# Fitting a nanobody to a carrier domain, one variant at a time

A surface that mixes oily and charged side chains poses a chemical problem: a binder must cover the nonpolar patches without stranding polar groups away from water. The target here, a carrier domain-containing protein, presented such a surface, with leucine, valine and methionine on its helices and acidic and basic residues in the neighbouring loops. The binder was a nanobody (VHH).

Target sequence: MILKEQLISVIYQAIDEVNAVLPPDQQLEKSIHTVLFGESGKLDSLGLVNMIVTTEQKIEENFGIAITLADEKAMSQRNSPFRTVESLAEYIPQLITERQHA

Starting nanobody: EVQLVESGGGLVQPGGSLRLSCAASGRTPRNYDTGWFRQAPGKGRELVASIIYKISLPYYPDSVEGRFTISRDNAKRMVYLQMNSLRAEDTAVYYCAAAKRYRVLQPRVYWGQGTQVTVSS

The two are predicted to dock like this:
Amino acid sequence: MILKEQLISVIYQAIDEVNAVLPPDQQLEKSIHTVLFGESGKLDSLGLVNMIVTTEQKIEENFGIAITLADEKAMSQRNSPFRTVESLAEYIPQLITERQHA
Amino acid sequence: EVQLVESGGGLVQPGGSLRLSCAASGRTPRNYDTGWFRQAPGKGRELVASIIYKISLPYYPDSVEGRFTISRDNAKRMVYLQMNSLRAEDTAVYYCAAAKRYRVLQPRVYWGQGTQVTVSS
């Protein structure tokens, strides 16, 4: 719970950086329900990639953990973990745990 | 499938210029968005230039604005990054990326292998 809340905060930091280069009507809301990818999302394909690599950067800055989220395997999943802020925040701890036990 | 190959990296002095090229091959949809990312030692990847197929509006972060220019030649399936007034902090591996413009199911991103740019006196 505390880890998820910290990840949400980190994702919001990434949103701030992405928003800096978007028109106001295309900017992302800071909400766990914000759609990052999908029919109702505001980001184009490269915008999503930028959001994800920015999130990787913020995770490393805040936790000292290097992870790769923007790869073809992770991004091609049928139930994409990148659909919303919440799904991304739930996915990241699972990925970190998998790498620590590998 | 899309294959991306970067070229044009090398060693250059501060204040110098380099032009990076990204060649796309394979099944190349017309509506790919393209961009350049870089990864400095010990850091994550960061976007340094993008061009959106639909809008044709280039984006540059503050760190490179005014110095870097992205361009696209769709007939040759090439994307270029002109880098001027290079600084030591521009030292990084530069990656070309292409993202499939997508409606419904899955984003697709393709990365090149990268080209090293080293700015050193």
């Amino acid at each position: 719970m505390i880890l998820k809340e910290q990840l949400i905060s980190v994702i919001y930091q990434a949103i701030d950086e992405v928003n800096a280069v978007l028109p106001p009507d295309q900017q992302l809301e800071k909400s766990i329900h914000t759609v990052l990818f999908g029919e109702s999302g505001k980001l184009d394909s490269l915008g999503l990639v930028n959001m994800i690599v920015t999130t990787e950067q913020k995770i490393e800055e805040n936790f000292g953990i290097a992870i790769t989220l923007a790869d073809e395997k992770a991004m091609s999943q049928r139930n994409s973990p990148f659909r919303t802020v919440e799904s991304l925040a739930e996915y990241i701890p699972q990925l970190i745990t998998e790498r620590q036990h590998a | 499938e899309v294959q991306l190959v970067e070229s044009g990296g090398g060693l250059v002095q501060p204040g110098g210029s380099l032009r990076l090229s990204c060649a796309a091959s394979g099944r190349t949809p017309r509506n790919y968005d393209t961009g350049w990312f870089r990864q400095a030692p010990g850091k994550g990847r960061e976007l340094v230039a993008s061009i959106i197929y639909k809008i044709s509006l280039p984006y540059y972060p503050d760190s490179v604005e005014g110095r870097f220019t992205i361009s696209r030649d769709n007939a040759k399936r090439m994307v270029y990054l002109q880098m001027n007034s290079l600084r030591a902090e521009d030292t990084a591996v530069y990656y070309c990326a292409a993202a499939k413009r997508y409606r419904v199911l899955q984003p697709r991103v393709y990365w090149g292998q990268g080209t090293q740019v080293t700015v050193s006196s």

All structures and outcomes described here were computed, and none was measured in an experiment. Residues are numbered sequentially along each chain, not by an antibody scheme. Each variant was compared with the parent sequence, meaning the best design up to that point. The first parent was the starting nanobody, which could not be placed reliably on the target.

## 1. D33A and R101K

The first variant removed the carboxylate of binder Asp33 in CDR1 and exchanged Arg101 in CDR3 for another cation. Neither original residue had a dependable partner. Swapped into the parent sequence, the pair impaired predicted binding. The binding mode remained uncertain, so contacts offered no explanation, and both substitutions were dropped.

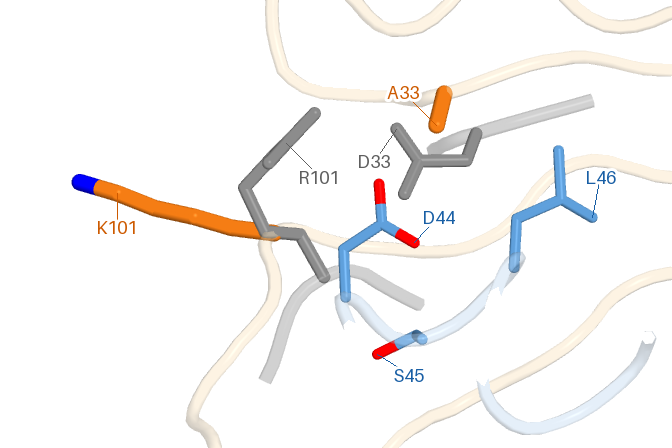
D33A and R101K near target Asp44, Ser45 and Leu46, with old side chains in gray, new ones in orange and target residues in blue. In every panel, a dashed line is a polar contact in that particular model; a bond that most other predictions lack is treated as absent in the text.

## 2. G35P and V104G

Binder Gly35 in CDR1 became proline, and Val104 in CDR3 became glycine; what either had touched was unknown. The combination was worth a look because it lowered predicted affinity. Again no clear placement emerged. Proline restricts a backbone and glycine loosens it, so either might have disturbed the nanobody's shape. The parent stayed.

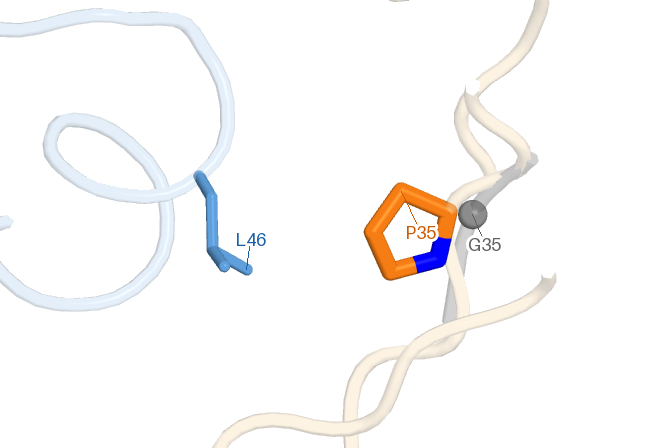
G35P beside target Leu46, with the old binder laid onto the new pose.

## 3. R108V

This substitution replaced a long CDR3 cation, with no established contacts, by a short hydrophobic side chain. Predicted binding after R108V was worse than that of the parent sequence. Val108 could not be located reliably against the target either, leaving the cause open, and arginine was retained.

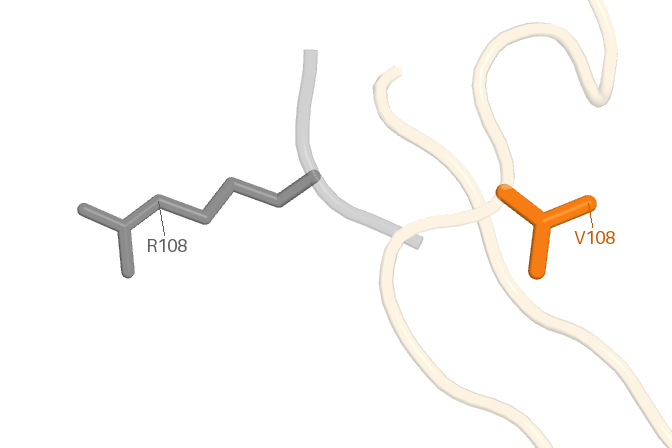
R108V, with the old binder laid onto the new pose and no target residue close enough to draw.

## 4. G35S and A99T

Binder Gly35 in CDR1 and Ala99 in CDR3, both without known partners, each gained a hydroxyl and some bulk. The thing to know about this pair was that it weakened the modelled interaction. The model supported no particular hydrogen bond for either hydroxyl, and neither substitution was kept.

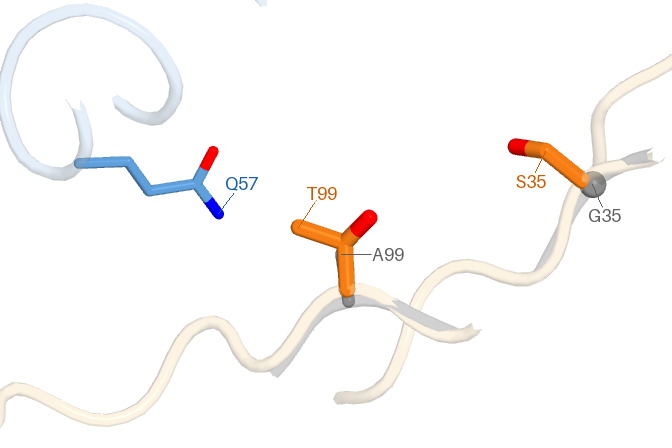
G35S and A99T with target Gln57, the old binder laid onto the new pose.

## 5. D33R and T34I

Two CDR1 neighbours, neither with assignable contacts, changed together: Asp33 reversed its charge, and Thr34 became nonpolar. The variant looked like a worse binder than the parent sequence in the prediction. Its orientation was unresolved, so the effects of charge and shape could not be separated. It was set aside.

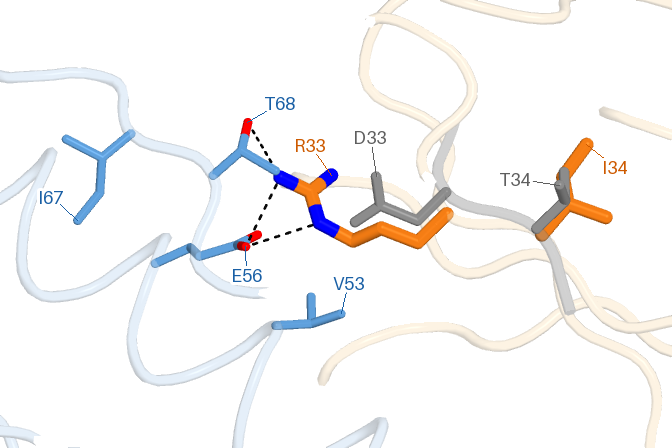
D33R and T34I with target Val53, Glu56, Ile67 and Thr68, the old binder laid onto the new pose.

## 6. D33N and P107Q

Binder Asp33 became its neutral amide, while Pro107 in CDR3 became the more flexible, polar glutamine. Neither had a defined role at the interface. Introduced into the parent sequence, these substitutions reduced predicted binding. No trustworthy contacts appeared to account for the decline, and the parent was unchanged.

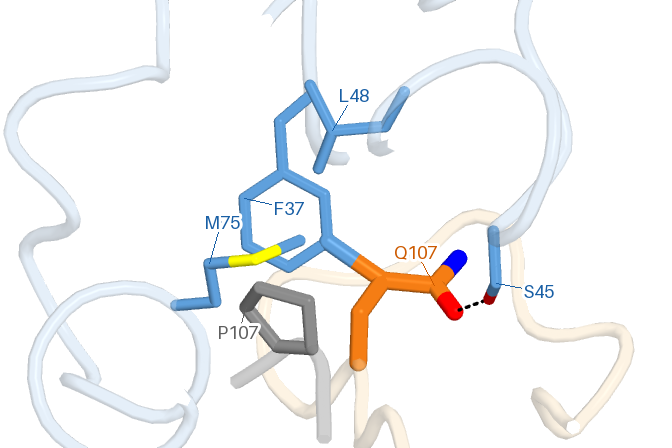
P107Q near target Phe37, Ser45, Leu48 and Met75.

## 7. D33Y

Here binder Asp33, still without a known partner, was the only residue changed, trading a small acid for a large aromatic ring. D33Y impaired modelled binding and left the placement unsettled. The loss belonged to this position alone, although its structural cause was unclear. Aspartate stayed.

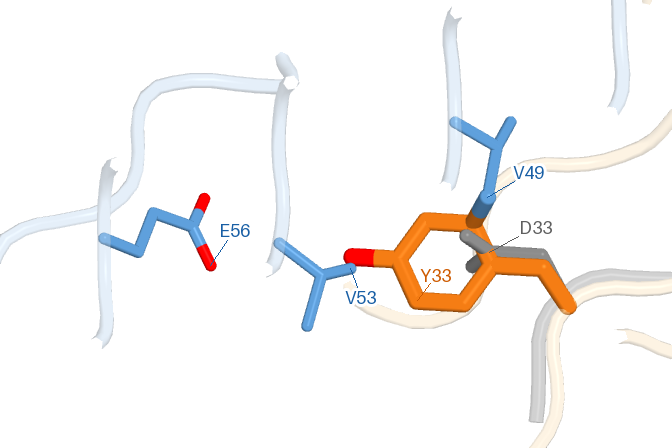
D33Y with target Val49, Val53 and Glu56, the old binder laid onto the new pose.

## 8. G35S and V109T

G35S was now paired with V109T, which replaced a methyl group in CDR3 with a hydroxyl. Neither Gly35 nor Val109 had reliable contacts. Binding was predicted to be worse than that of the parent sequence. With no credible interface to inspect, neither substitution could be singled out, and both were discarded.

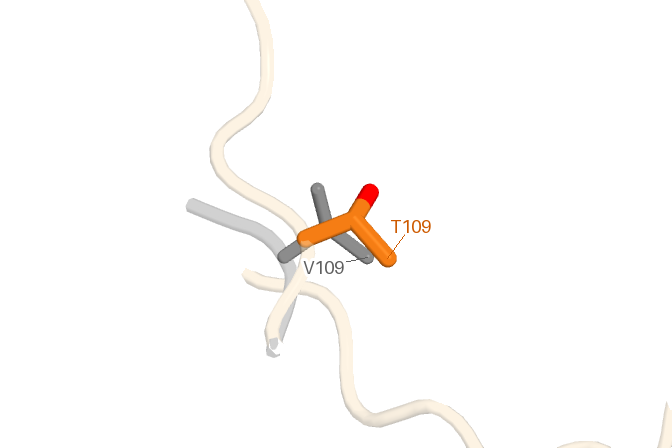
V109T, with the old binder laid onto the new pose and no target residue within drawing range.

## 9. T34A and P107L

Binder Thr34 in CDR1 was trimmed to alanine, and Pro107 in CDR3 became leucine. Their contacts in the parent were undetermined. Together they strengthened the predicted interaction, and the variant became the parent sequence.

A defined interface now appeared. Ala34 only grazed target Leu46, whereas Leu107 rested against target Phe37, Ser45, Leu48 and Met75 and made backbone-to-backbone hydrogen bonds with Met75 and Ser76. Leucine offers a branched hydrophobic side chain and a backbone NH, which proline lacks. Glutamine also has that NH but had not helped alongside D33N, so nonpolar packing may have mattered too. Neither T34A nor P107L was tested alone, so the gain belonged to the pair.

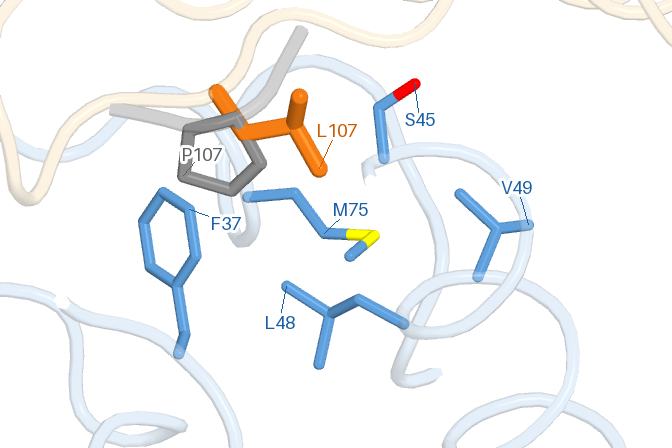
P107L among target Phe37, Ser45, Leu48, Val49 and Met75.

## 10. R103Y

Binder Arg103 in CDR3 lay close to target Arg78, bringing like charges together. The R103Y variant looked like neither a better nor a worse binder than the parent sequence in the model. Tyr103 lay against Arg78 and removed the charge pairing. Perhaps water had already screened the repulsion, leaving little to gain. Arg103 was retained.

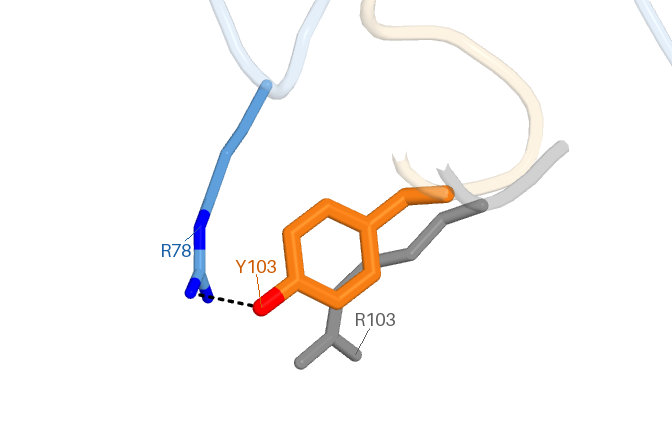
R103Y beside target Arg78.

## 11. D33Y

D33Y was tried again, now in a parent where binder Asp33 hydrogen-bonded to target Ser45. In this background it sharply impaired predicted binding, and the nanobody no longer had a well-defined position. Tyrosine probably could not reproduce the compact carboxylate's hydrogen bond, and its ring may have crowded the site. It was not kept.

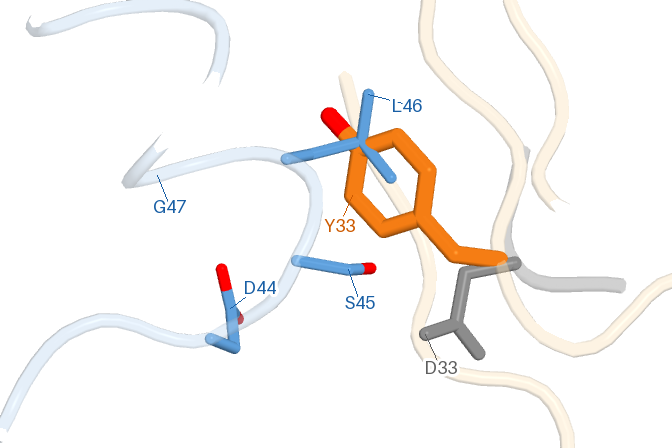
D33Y near target Asp44, Ser45, Leu46 and Gly47, with the variant laid onto the earlier design's pose.

## 12. D33S

The same Asp33, the partner of target Ser45, was next replaced by a small, neutral hydroxyl side chain. D33S was worth a look because it weakened predicted binding, though less than tyrosine had. The placement again became uncertain. Since a smaller residue also lost ground, bulk was unlikely to be the whole explanation; aspartate's reach, charge or both probably mattered. The parent stayed.

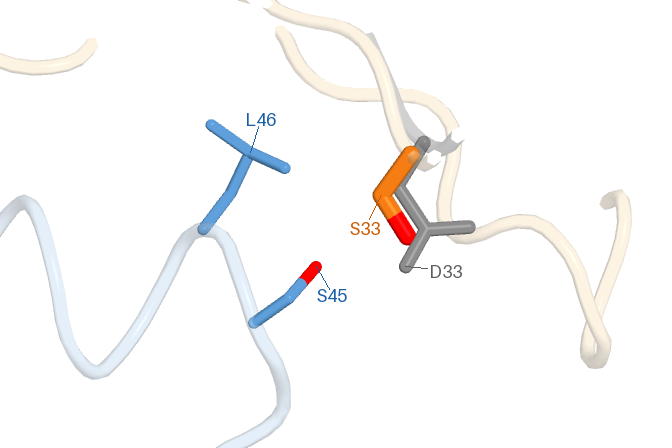
D33S near target Ser45 and Leu46, with the variant laid onto the earlier design's pose.

## 13. A99R

Binder Ala99 in CDR3 made only glancing contact with target Ser45 and Leu46. Predicted binding after A99R was far worse than that of the parent sequence, and no dependable arrangement remained. A long, charged side chain probably found neither room nor adequate solvation beside the target's leucine. Alanine remained in the parent.

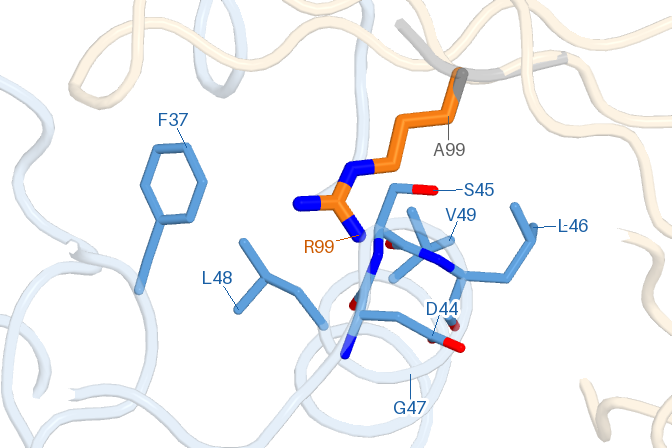
A99R near target Phe37 and the stretch from Asp44 to Val49, with the variant laid onto the earlier design's pose.

## 14. V109L

Binder Val109 in CDR3 sat against target Val49 and Met75, and leucine extended it by one carbon. The thing to know about V109L was that it greatly strengthened the predicted interaction, making this variant the parent sequence.

Leu109 kept the Val49 contact and reached target Ala70 and Asp71. Elsewhere, binder Gln106 settled against target Arg78, while binder Leu107 lost touch with target Leu48. The longer side chain probably filled space that valine had left open, with the loop adjusting around it.

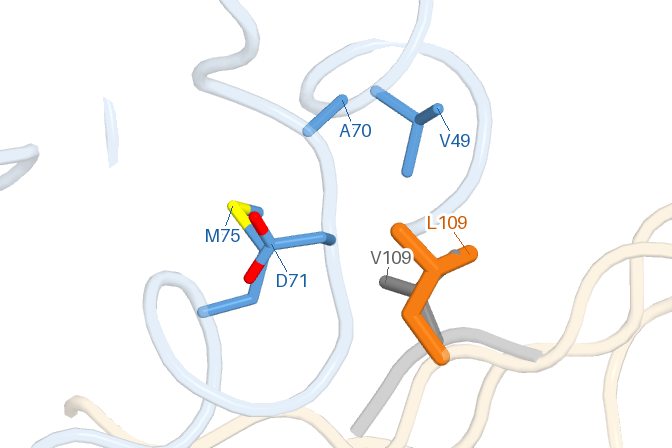
V109L among target Val49, Ala70, Asp71 and Met75.

## 15. Y59F and A99V

Binder Tyr59 in CDR2 hydrogen-bonded to the backbone of target Val21, while Ala99 just brushed target Ser45 and Leu46. With phenylalanine and valine in their places, the variant looked like a better binder in the prediction and became the parent sequence.

Phe59, lacking the hydroxyl, made nonpolar contact with Val21. Val99 pressed more fully against Ser45 and Leu46, although binder Arg101 lost its contact with target Phe37. A modest hydrophobic enlargement plausibly suited position 99 where arginine had not, and where polar threonine had not helped alongside G35S. The individual contributions of Y59F and A99V remained unresolved.

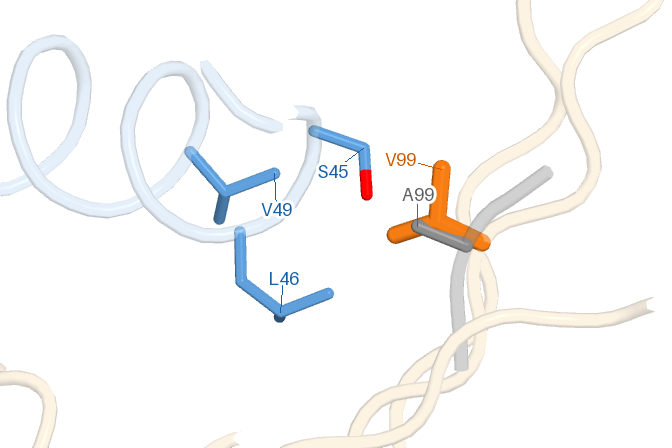
A99V against target Ser45, Leu46 and Val49.

## 16. A34T and Q106R

A34T restored the original threonine where binder Ala34 lightly touched target Leu46. Q106R replaced a CDR3 glutamine that hydrogen-bonded to the backbone of target Ser76 and lay along Ser76, Gln77 and Arg78. Swapped into the parent sequence, the pair left predicted binding about the same and was not carried forward.

Thr34 still only skimmed Leu46. Arg106 preserved the Ser76 contacts but gave up packing on Gln77 and Arg78, and brought positive charge near the latter. Binder Arg108 gained packing and a salt bridge with target Glu72, and binder Ile52 met target Leu46, while binder Phe59 left target Val21. These gains and losses may have cancelled.

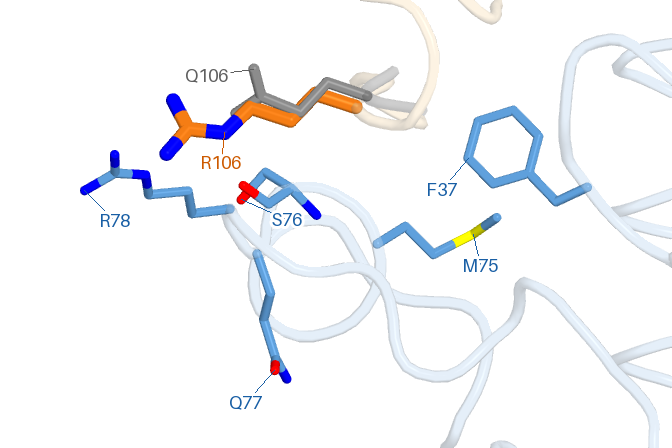
Q106R near target Phe37, Met75, Ser76, Gln77 and Arg78.

## The resulting design

The best design overall was variant 15, carrying T34A, Y59F, A99V, P107L and V109L. It was predicted to bind far better than the starting nanobody, with a confidently modelled interface.

Final sequence: EVQLVESGGGLVQPGGSLRLSCAASGRTPRNYDAGWFRQAPGKGRELVASIIYKISLPFYPDSVEGRFTISRDNAKRMVYLQMNSLRAEDTAVYYCAAVKRYRVLQLRLYWGQGTQVTVSS

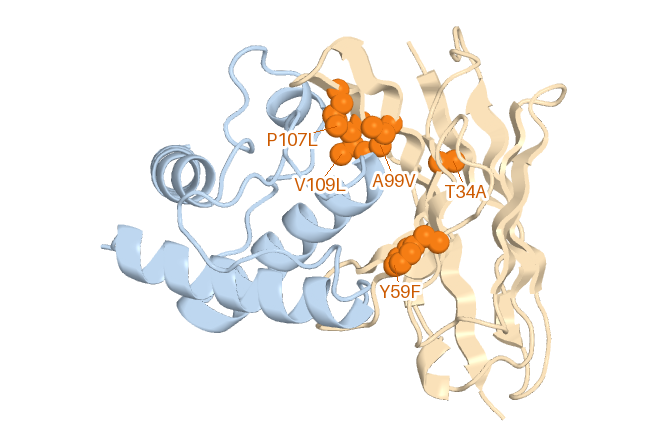
The final complex, with the target pale blue, the binder pale orange and side chains that differ from the start shown as orange spheres.

## What this target wants from a binder

The predictions favored hydrophobic CDR3 side chains of the right size. Leu109, the clearest single gain, covered target Val49, Ala70, Asp71 and Met75 in the final model. Leu107 met target Phe37 and Met75 while its backbone paired with Met75 and Ser76. Val99 fitted against target Ser45 and Leu46, and CDR2 Phe59 against target Val21. The evidence for Leu107, Val99 and Phe59 came from paired substitutions.

Framework residues Phe37, Arg45, Leu47 and Trp111 of the binder together covered target Leu46, Val49, Asn50 and Val53, though they were never varied. Among polar contacts, the predictions favored keeping binder Asp33 opposite target Ser45, since every variant that replaced it fared worse. Binder position 106 reached the backbone of target Ser76 with either glutamine or arginine.

The predictions argued against tyrosine or serine at binder position 33 and a long, charged side chain at 99. Removing the like-charge pairing at 103 brought no clear benefit. Overall, they favored snug nonpolar packing around an intact aspartate–serine hydrogen bond.